# A nanobody against a RidA family protein

The target was a RidA family protein from Micrococcales.

Target sequence: MSLEFSNTPEVHAPLGTYSHVVKTPADAGLVYISGQVPVRQDGTWPKSFAEQADQVFANLAAHLAAEGLTPSDVIKVNSYIVDHEGDPGALLRARTKHFGDHLPAATGILIAGLINPEWKLEAEVIAIRR

Starting nanobody, numbered sequentially along the chain: QVQLVESGGGLVQAGGSLRLSCAASGFKDNDDNMYWYRQAPGKEREWVAAIEPKLRIIRYADSVKGRFTISRDNAKNTVYLQMNSLKPEDTAVYYCNVLGRDASGRRGDYWGQGTQVTVSA

Predicted structure:
């Protein structure tokens, strides 16, 4: 069984790279991936928003691969953005690079800060195991 | 085939003005986000301005805020960058960038060839 995606015409069309609704098969398992911060495997992190966005989505992709999943198994992405002043196209570029043409349900919000004040982005996903 | 064509660059004295254009063609959609970036010799490419039509968002880098204005002609799928009060540090190749879909519907990160802006002291 496969994911079903829909955008009812009773609501505006999606304003970005997402679907309004993602429906899962009744018997699909859920995989929750904790929010990823822009930290590299060696514990360091890049300074710029664009590099941090790339690292966050690289970390998400690595977790999916470790679970035997791909970005096409993602049903929801939540992005928490402290500051986008440095390159507002960077988040969409990172999603396109790591998640391709996949259009999960999505939430993106600007927040006051993350636990480390140097981190500009955190993102979490919910995926399915079919 | 996707094309991004920048124009309007040139040599101008400090304090002067230029207007850049970026004509986009071959995209499946006419409301994709469009961005201006610039790259000075020996420096990394940096973001300058953004226009995001679906979200009704316009943003500028701090270094150009109040001097540059981005605008879009939706019918022509063309974005403009009006650059006023130009400074020598604005000297760079200016690039148009679109994250959008080609005619087959495949998303990509598309860049123009760039247009040179030179601001003399």
């Amino acid at each position: 069984m496969s994911l079903e995606f829909s955008n009812t015409p009773e609501v505006h069309a999606p304003l970005g790279t997402y679907s309004h609704v993602v429906k899962t098969p009744a018997d699909a398992g859920l995989v929750y991936i904790s929010g990823q911060v822009p930290v590299r495997q060696d514990g360091t992190w890049p300074k710029s928003f664009a590099e941090q966005a790339d690292q966050v989505f690289a970390n998400l992709a690595a977790h999916l691969a470790a679970e035997g999943l791909t970005p096409s198994d993602v049903i929801k992405v939540n992005s928490y953005i402290v500051d986008h002043e440095g390159d507002p196209g960077a988040l969409l570029r990172a999603r396109t690079k790591h998640f391709g043409d996949h259009l999960p349900a999505a939430t993106g919000i600007l927040i006051a800060g993350l636990i480390n004040p140097e981190w500009k982005l955190e993102a979490e996903v919910i995926a399915i195991r079919r | 085939q996707v094309q991004l064509v920048e124009s309007g660059g040139g040599l101008v004295q400090a304090g002067g003005s230029l207007r850049l254009s970026c004509a986009a063609s071959g995209f499946k959609d006419n409301d994709d986000n469009m961005y201006w970036y610039r790259q000075a010799p020996g420096k990394e490419r940096e973001w300058v301005a953004a226009i995001e039509p679906k979200l009704r968002i316009i943003r500028y880098a701090d270094s150009v805020k109040g001097r540059f204005t981005i605008s879009r002609d939706n019918a022509k799928n063309t974005v403009y960058l009006q650059m006023n009060s130009l400074k020598p540090e604005d000297t760079a190749v200016y690039y148009c960038n679109v994250l959008g879909r080609d005619a087959s519907g495949r998303r990509g990160d598309y860049w123009g060839q760039g247009t040179q802006v030179t601001v003399s002291a």

All structures and changes in binding described here came from computation, and none was measured.

## CDR3 and the target helix

The first candidate combined N97→S and R106→F in the nanobody's CDR3, and it ranked about level with the start. Serine, small and polar like the asparagine it replaced, kept the hydrogen bond to R93 on the target helix. Phenylalanine at 106 only grazed target D101, as arginine had. The starting sequence remained the working design.

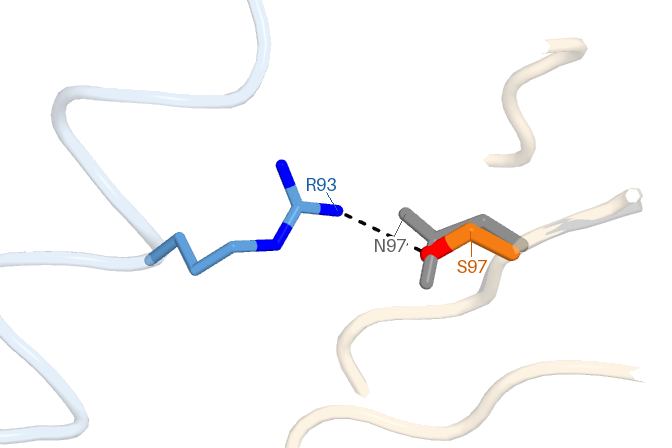
N97→S beside target R93, with the old side chain in gray, the new one in orange and the target in blue. Dashes in these pictures mark polar contacts in a single prediction; the description keeps to bonds found in a majority of the models.

Pairing N97→M with L99→W had a strongly negative predicted effect. Before the change, N97 had hydrogen-bonded to target R93, and L99 had rested against target G89, L92 and R93. The mutant could not be placed reliably on the target, so there were no new contacts to read. Two bulkier side chains may have been too much for the space against the helix, and neither was kept.

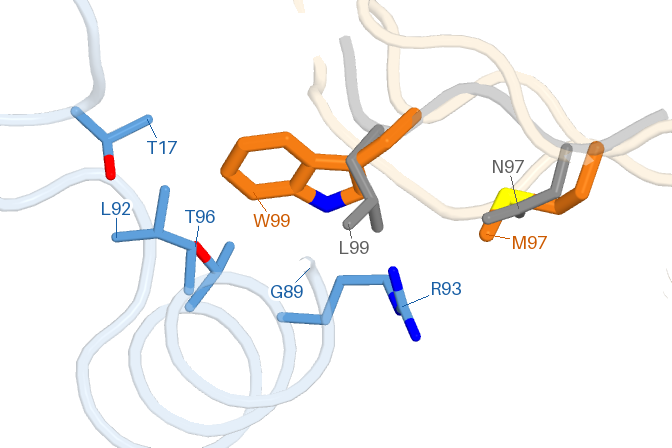
L99→W and N97→M with target T17, G89, L92, R93 and T96.

A candidate with one mutation in each CDR, D31→S, K54→P and R107→F, ranked worse and was dropped. Position 31 had no consistent contact in either form, and proline at 54 lay against target L15 as lysine had. The visible difference was at 107, where arginine had touched target T17, T96 and D101 and made a backbone hydrogen bond to D101. Phenylalanine kept T17 and T96 and reached target L92, but let go of D101. That loss may have mattered, although the other mutations could also have contributed.

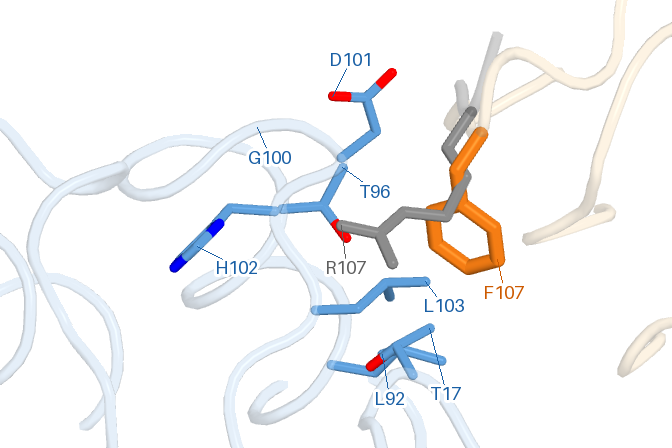
R107→F among target residues including T17, L92, T96 and D101.

On its own, L99→I ranked better. Isoleucine stayed against target L92 and R93 while trading G89 for T96, and the nanobody's W111 also came to lie against R93. Leucine and isoleucine are equal in size and similarly hydrophobic, so the gain probably came from shape, with a branch nearer the backbone suiting this face of the helix. I99 entered the working design.

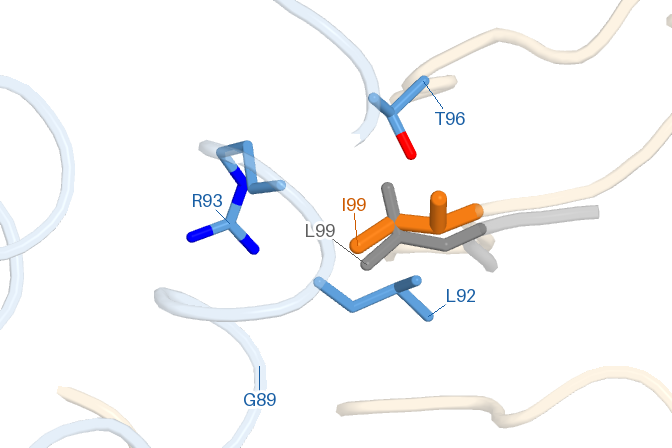
L99→I against target G89, L92, R93 and T96.

## The target loops around the helix

The predicted effect of Y35→L, E52→M and D102→S together was positive. In CDR2, glutamate at 52 had scarcely reached target P88, whereas methionine settled against it, and a flexible nonpolar chain is a plausible partner for a proline ring. In CDR1, tyrosine at 35 had covered target P88 and G89, while the smaller leucine only skimmed D87, P88 and G89. Nanobody position 102 made no lasting contact before or after.

Removing negative charge near an acidic target loop may also have helped, but the credit could not be divided. All three mutations were carried forward.

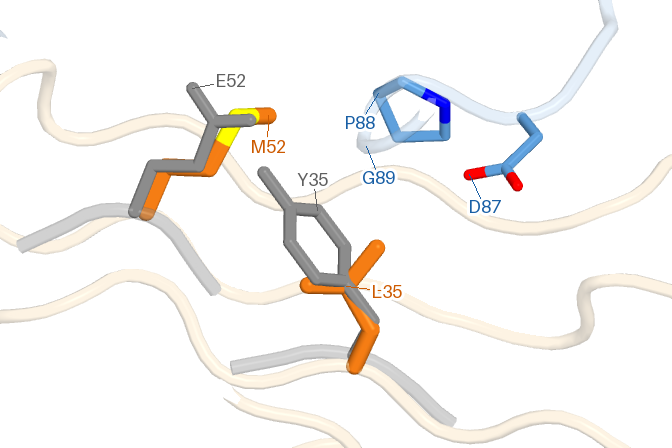
Y35→L and E52→M beside target D87, P88 and G89.

M52→Y with R107→H ranked worse than the new working design. Tyrosine replaced methionine's nonpolar contact on target P88 with a hydrogen bond to that residue's backbone. Histidine kept arginine's contacts with target T17 and T96 and the backbone hydrogen bond to D101, while adding a hydrogen bond to T96 and closer contact with D101. New hydrogen bonds must pay for the water they displace, and these may not have made up for the lost packing at P88. Both mutations were set aside.

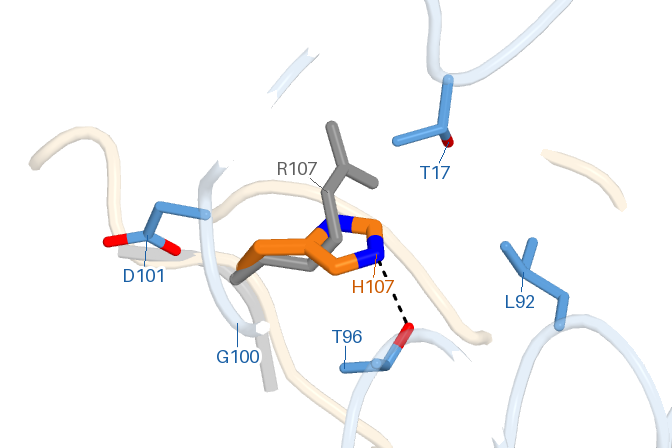
R107→H with target T17, L92, T96, G100 and D101.

The conservative swap R106→K left the ranking essentially unchanged and was not adopted. Both side chains were positively charged, yet each made only glancing contact with target D101. Together with the earlier phenylalanine, this suggested that position 106 contributed little.

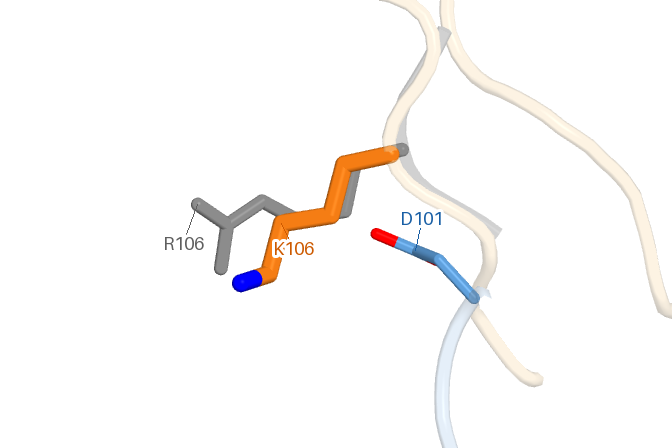
R106→K near target D101.

For the neighbouring CDR2 mutations K54→P and L55→F, the predicted effect was negative. Both original residues had leaned on target L15, and so did their replacements. Phenylalanine also reached target G16 and L92, and its backbone hydrogen-bonded to that of L15. Elsewhere, nanobody N33 met target L92, while I99 gained target G89 and lost T96.

That shift reversed the exchange seen when isoleucine was introduced, so the larger ring may have altered how the nanobody sat. Proline, which restricts the backbone and had now appeared in two poorer candidates, was an equally reasonable suspect. K54 and L55 stayed.

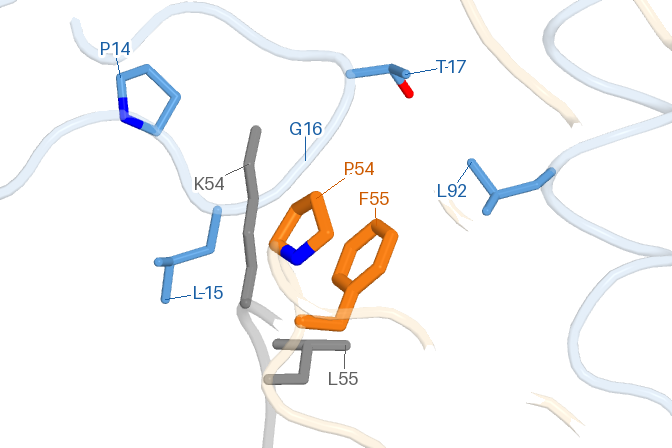
L55→F and K54→P beside target P14, L15, G16, T17 and L92.

## Around target P88 and R93

The candidate carrying L35→R, A50→I and D109→E ranked far worse and was discarded. Isoleucine at 50 made fuller contact with target P88 than alanine had, and glutamate at 109 preserved aspartate's salt bridge to target R93. Arginine at 35, however, replaced a lightly engaged leucine with a positive charge close to R93. Nanobody N97 lost its hydrogen bond to R93, and framework Y37 no longer lay against target D87. Charge repulsion seemed a likely contributor, though it was not tested alone.

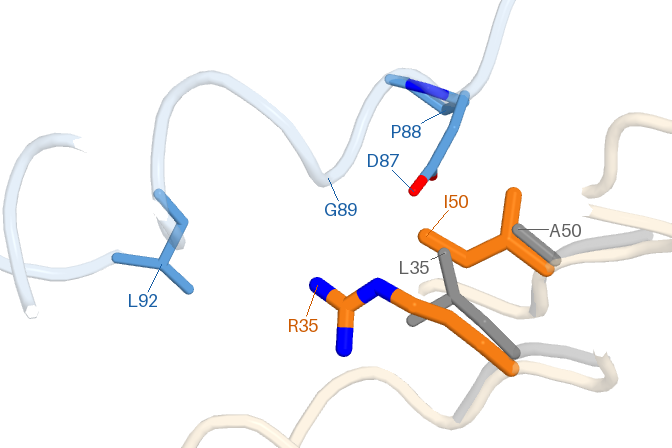
L35→R and A50→I with target D87, P88, G89 and L92.

Combining M52→Y with I99→Q gave a large negative predicted effect. This time tyrosine merely brushed target P88 and G89, where methionine had sat firmly on P88. Glutamine touched target G89 and L92 and hydrogen-bonded to the G89 backbone, but gave up isoleucine's contacts with R93 and T96. Nanobody R107 also came away from T96. A polar amide was probably a poor substitute for a hydrophobic group on the helix, although the tyrosine may have shared the blame. The working design kept M52 and I99.

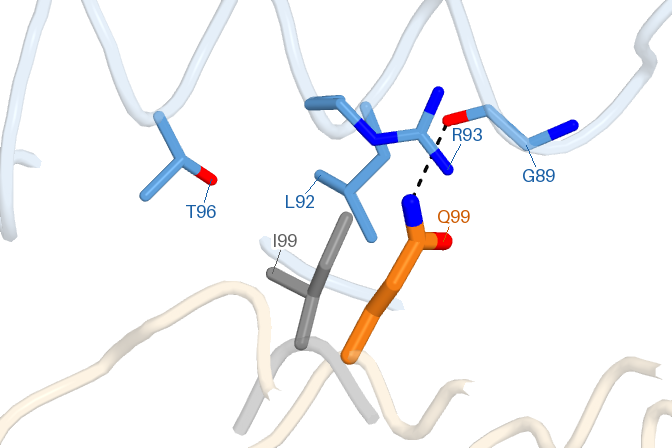
I99→Q against target G89, L92, R93 and T96.

With L35→P and N97→D, the nanobody ranked much worse. Aspartate turned the hydrogen bond with target R93 into a salt bridge, and proline sat closer to target D87 than leucine had. Nanobody A50 gained contact with target P88, and R107 formed a salt bridge with target D101. These contacts did not explain the result. Proline may have strained the strand around position 35, or a charge at 97 may have been costly to bury. Neither mutation was retained.

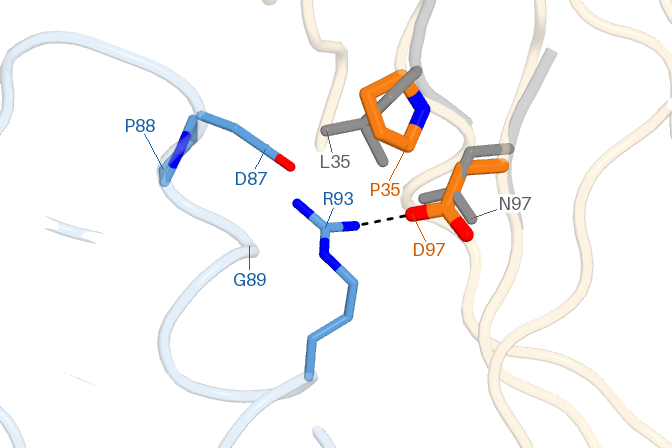
L35→P and N97→D with target D87, P88, G89 and R93.

Tried alone, D109→E ranked worse, so aspartate stayed. Both acids lay against target R93 and formed a salt bridge with it, leaving no visible reason for the difference. The extra methylene may have made the geometry less comfortable or added flexibility that had to be restrained. The result also suggested that this mutation bore some of the cost in the earlier candidate with L35→R and A50→I.

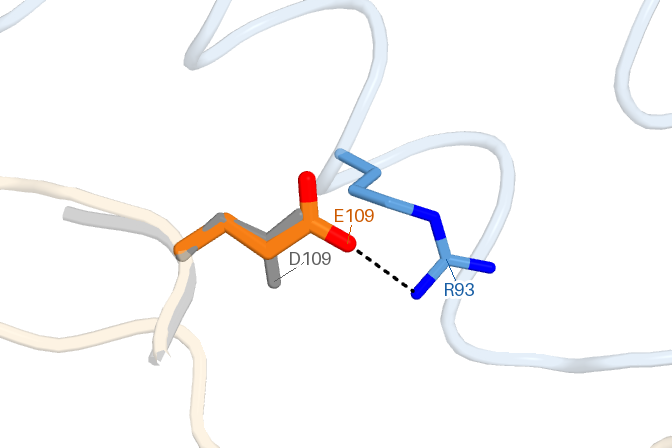
D109→E beside target R93.

## CDR3 along the helix and the target D101 loop

Two CDR3 mutations, R101→P and R107→I, together had a positive predicted effect. Isoleucine kept arginine's contacts with target T17 and T96, along with the backbone hydrogen bond to target D101, and it also nestled against D101 and L103. A compact hydrophobic side chain appeared to suit this spot, with no need for a positive charge.

The nanobody's own residue 101 had no stable contact as either arginine or proline, though proline could have helped by stiffening the loop. Their contributions were not separated, and both joined the working design.

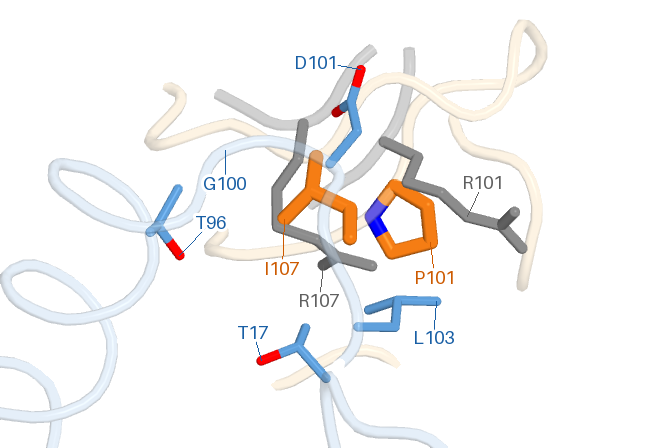
R107→I and R101→P with target T17, T96, G100, D101 and L103.

The truncation I99→A ranked far worse and was not kept. In the working design, isoleucine now spanned target G89, L92, R93 and T96, whereas alanine hardly reached G89, L92 and R93 and missed T96. Nanobody P101 came into contact with target T17, while I107 lost both target L103 and its backbone hydrogen bond to D101. The bulk at 99 therefore seemed to cover the helix and also to hold the rest of CDR3 in position.

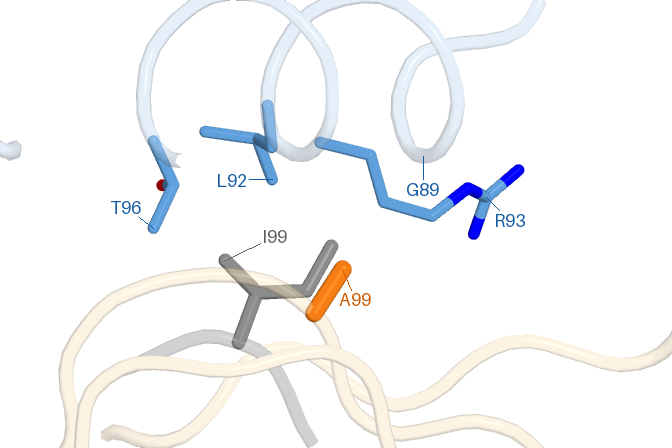
I99→A against target G89, L92, R93 and T96.

For D109→Y, the predicted effect was sharply negative, and aspartate was retained. Tyrosine spread over target R93, T96 and K97 but could not supply the salt bridge that aspartate had made with R93. Since glutamate had kept the charge and cost less, charge pairing appeared to matter more here than the extent of contact.

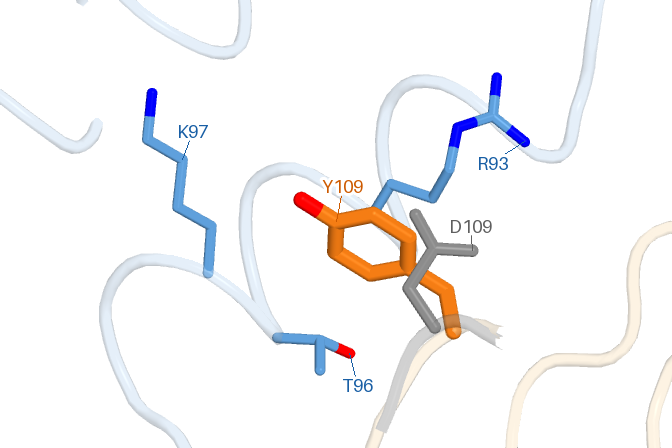
D109→Y with target R93, T96 and K97.

## The whole interface

The best design carried Y35→L, E52→M, L99→I, R101→P, D102→S and R107→I. It ranked far better than the start, and its interface was predicted with confidence.

Final sequence: QVQLVESGGGLVQAGGSLRLSCAASGFKDNDDNMLWYRQAPGKEREWVAAIMPKLRIIRYADSVKGRFTISRDNAKNTVYLQMNSLKPEDTAVYYCNVIGPSASGRIGDYWGQGTQVTVSA

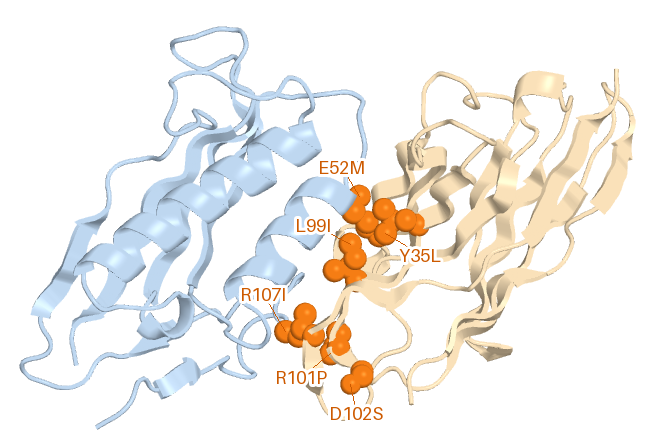
The final complex, with the target in pale blue, the nanobody in pale orange and the side chains that differ from the start as orange spheres.

The predictions favored a binder organised around the target helix, and especially R93. That arginine made hydrogen bonds with nanobody Y37 and N97 and a salt bridge with D109. The short acid was preferred at 109, and a small, neutral polar residue appeared to suit 97. Position 99 did best with a medium-sized branched hydrophobic residue, isoleucine outranking both leucine and alanine. Isoleucine at 107, introduced with proline at 101, extended the nonpolar surface to target L103 while keeping the backbone hydrogen bond to target D101.

Around the helix, the favored design covered target P88 with W47, A50 and M52, and target L15 with K54 and L55. Nanobody R59 hydrogen-bonded to the backbone of target H84, while D62 sat near the like charge of target E85. Neither was varied, nor were Y37 and W47, so their roles rested on the modelled structure alone. Position 106 tolerated both replacements tried.

The predictions argued most directly against shrinking position 99 and against lengthening or removing the acid at 109. From combined mutations, and so less certainly, they disfavored a positive charge near target R93, added bulk at 97 and 99, a polar residue at 99, tyrosine at 52, aromatic rings at 107 and proline at 35 or 54. Extra hydrogen bonds and wider contact were no guarantee of a better ranking. What the predictions favored was close nonpolar fit around an intact set of polar partners for R93.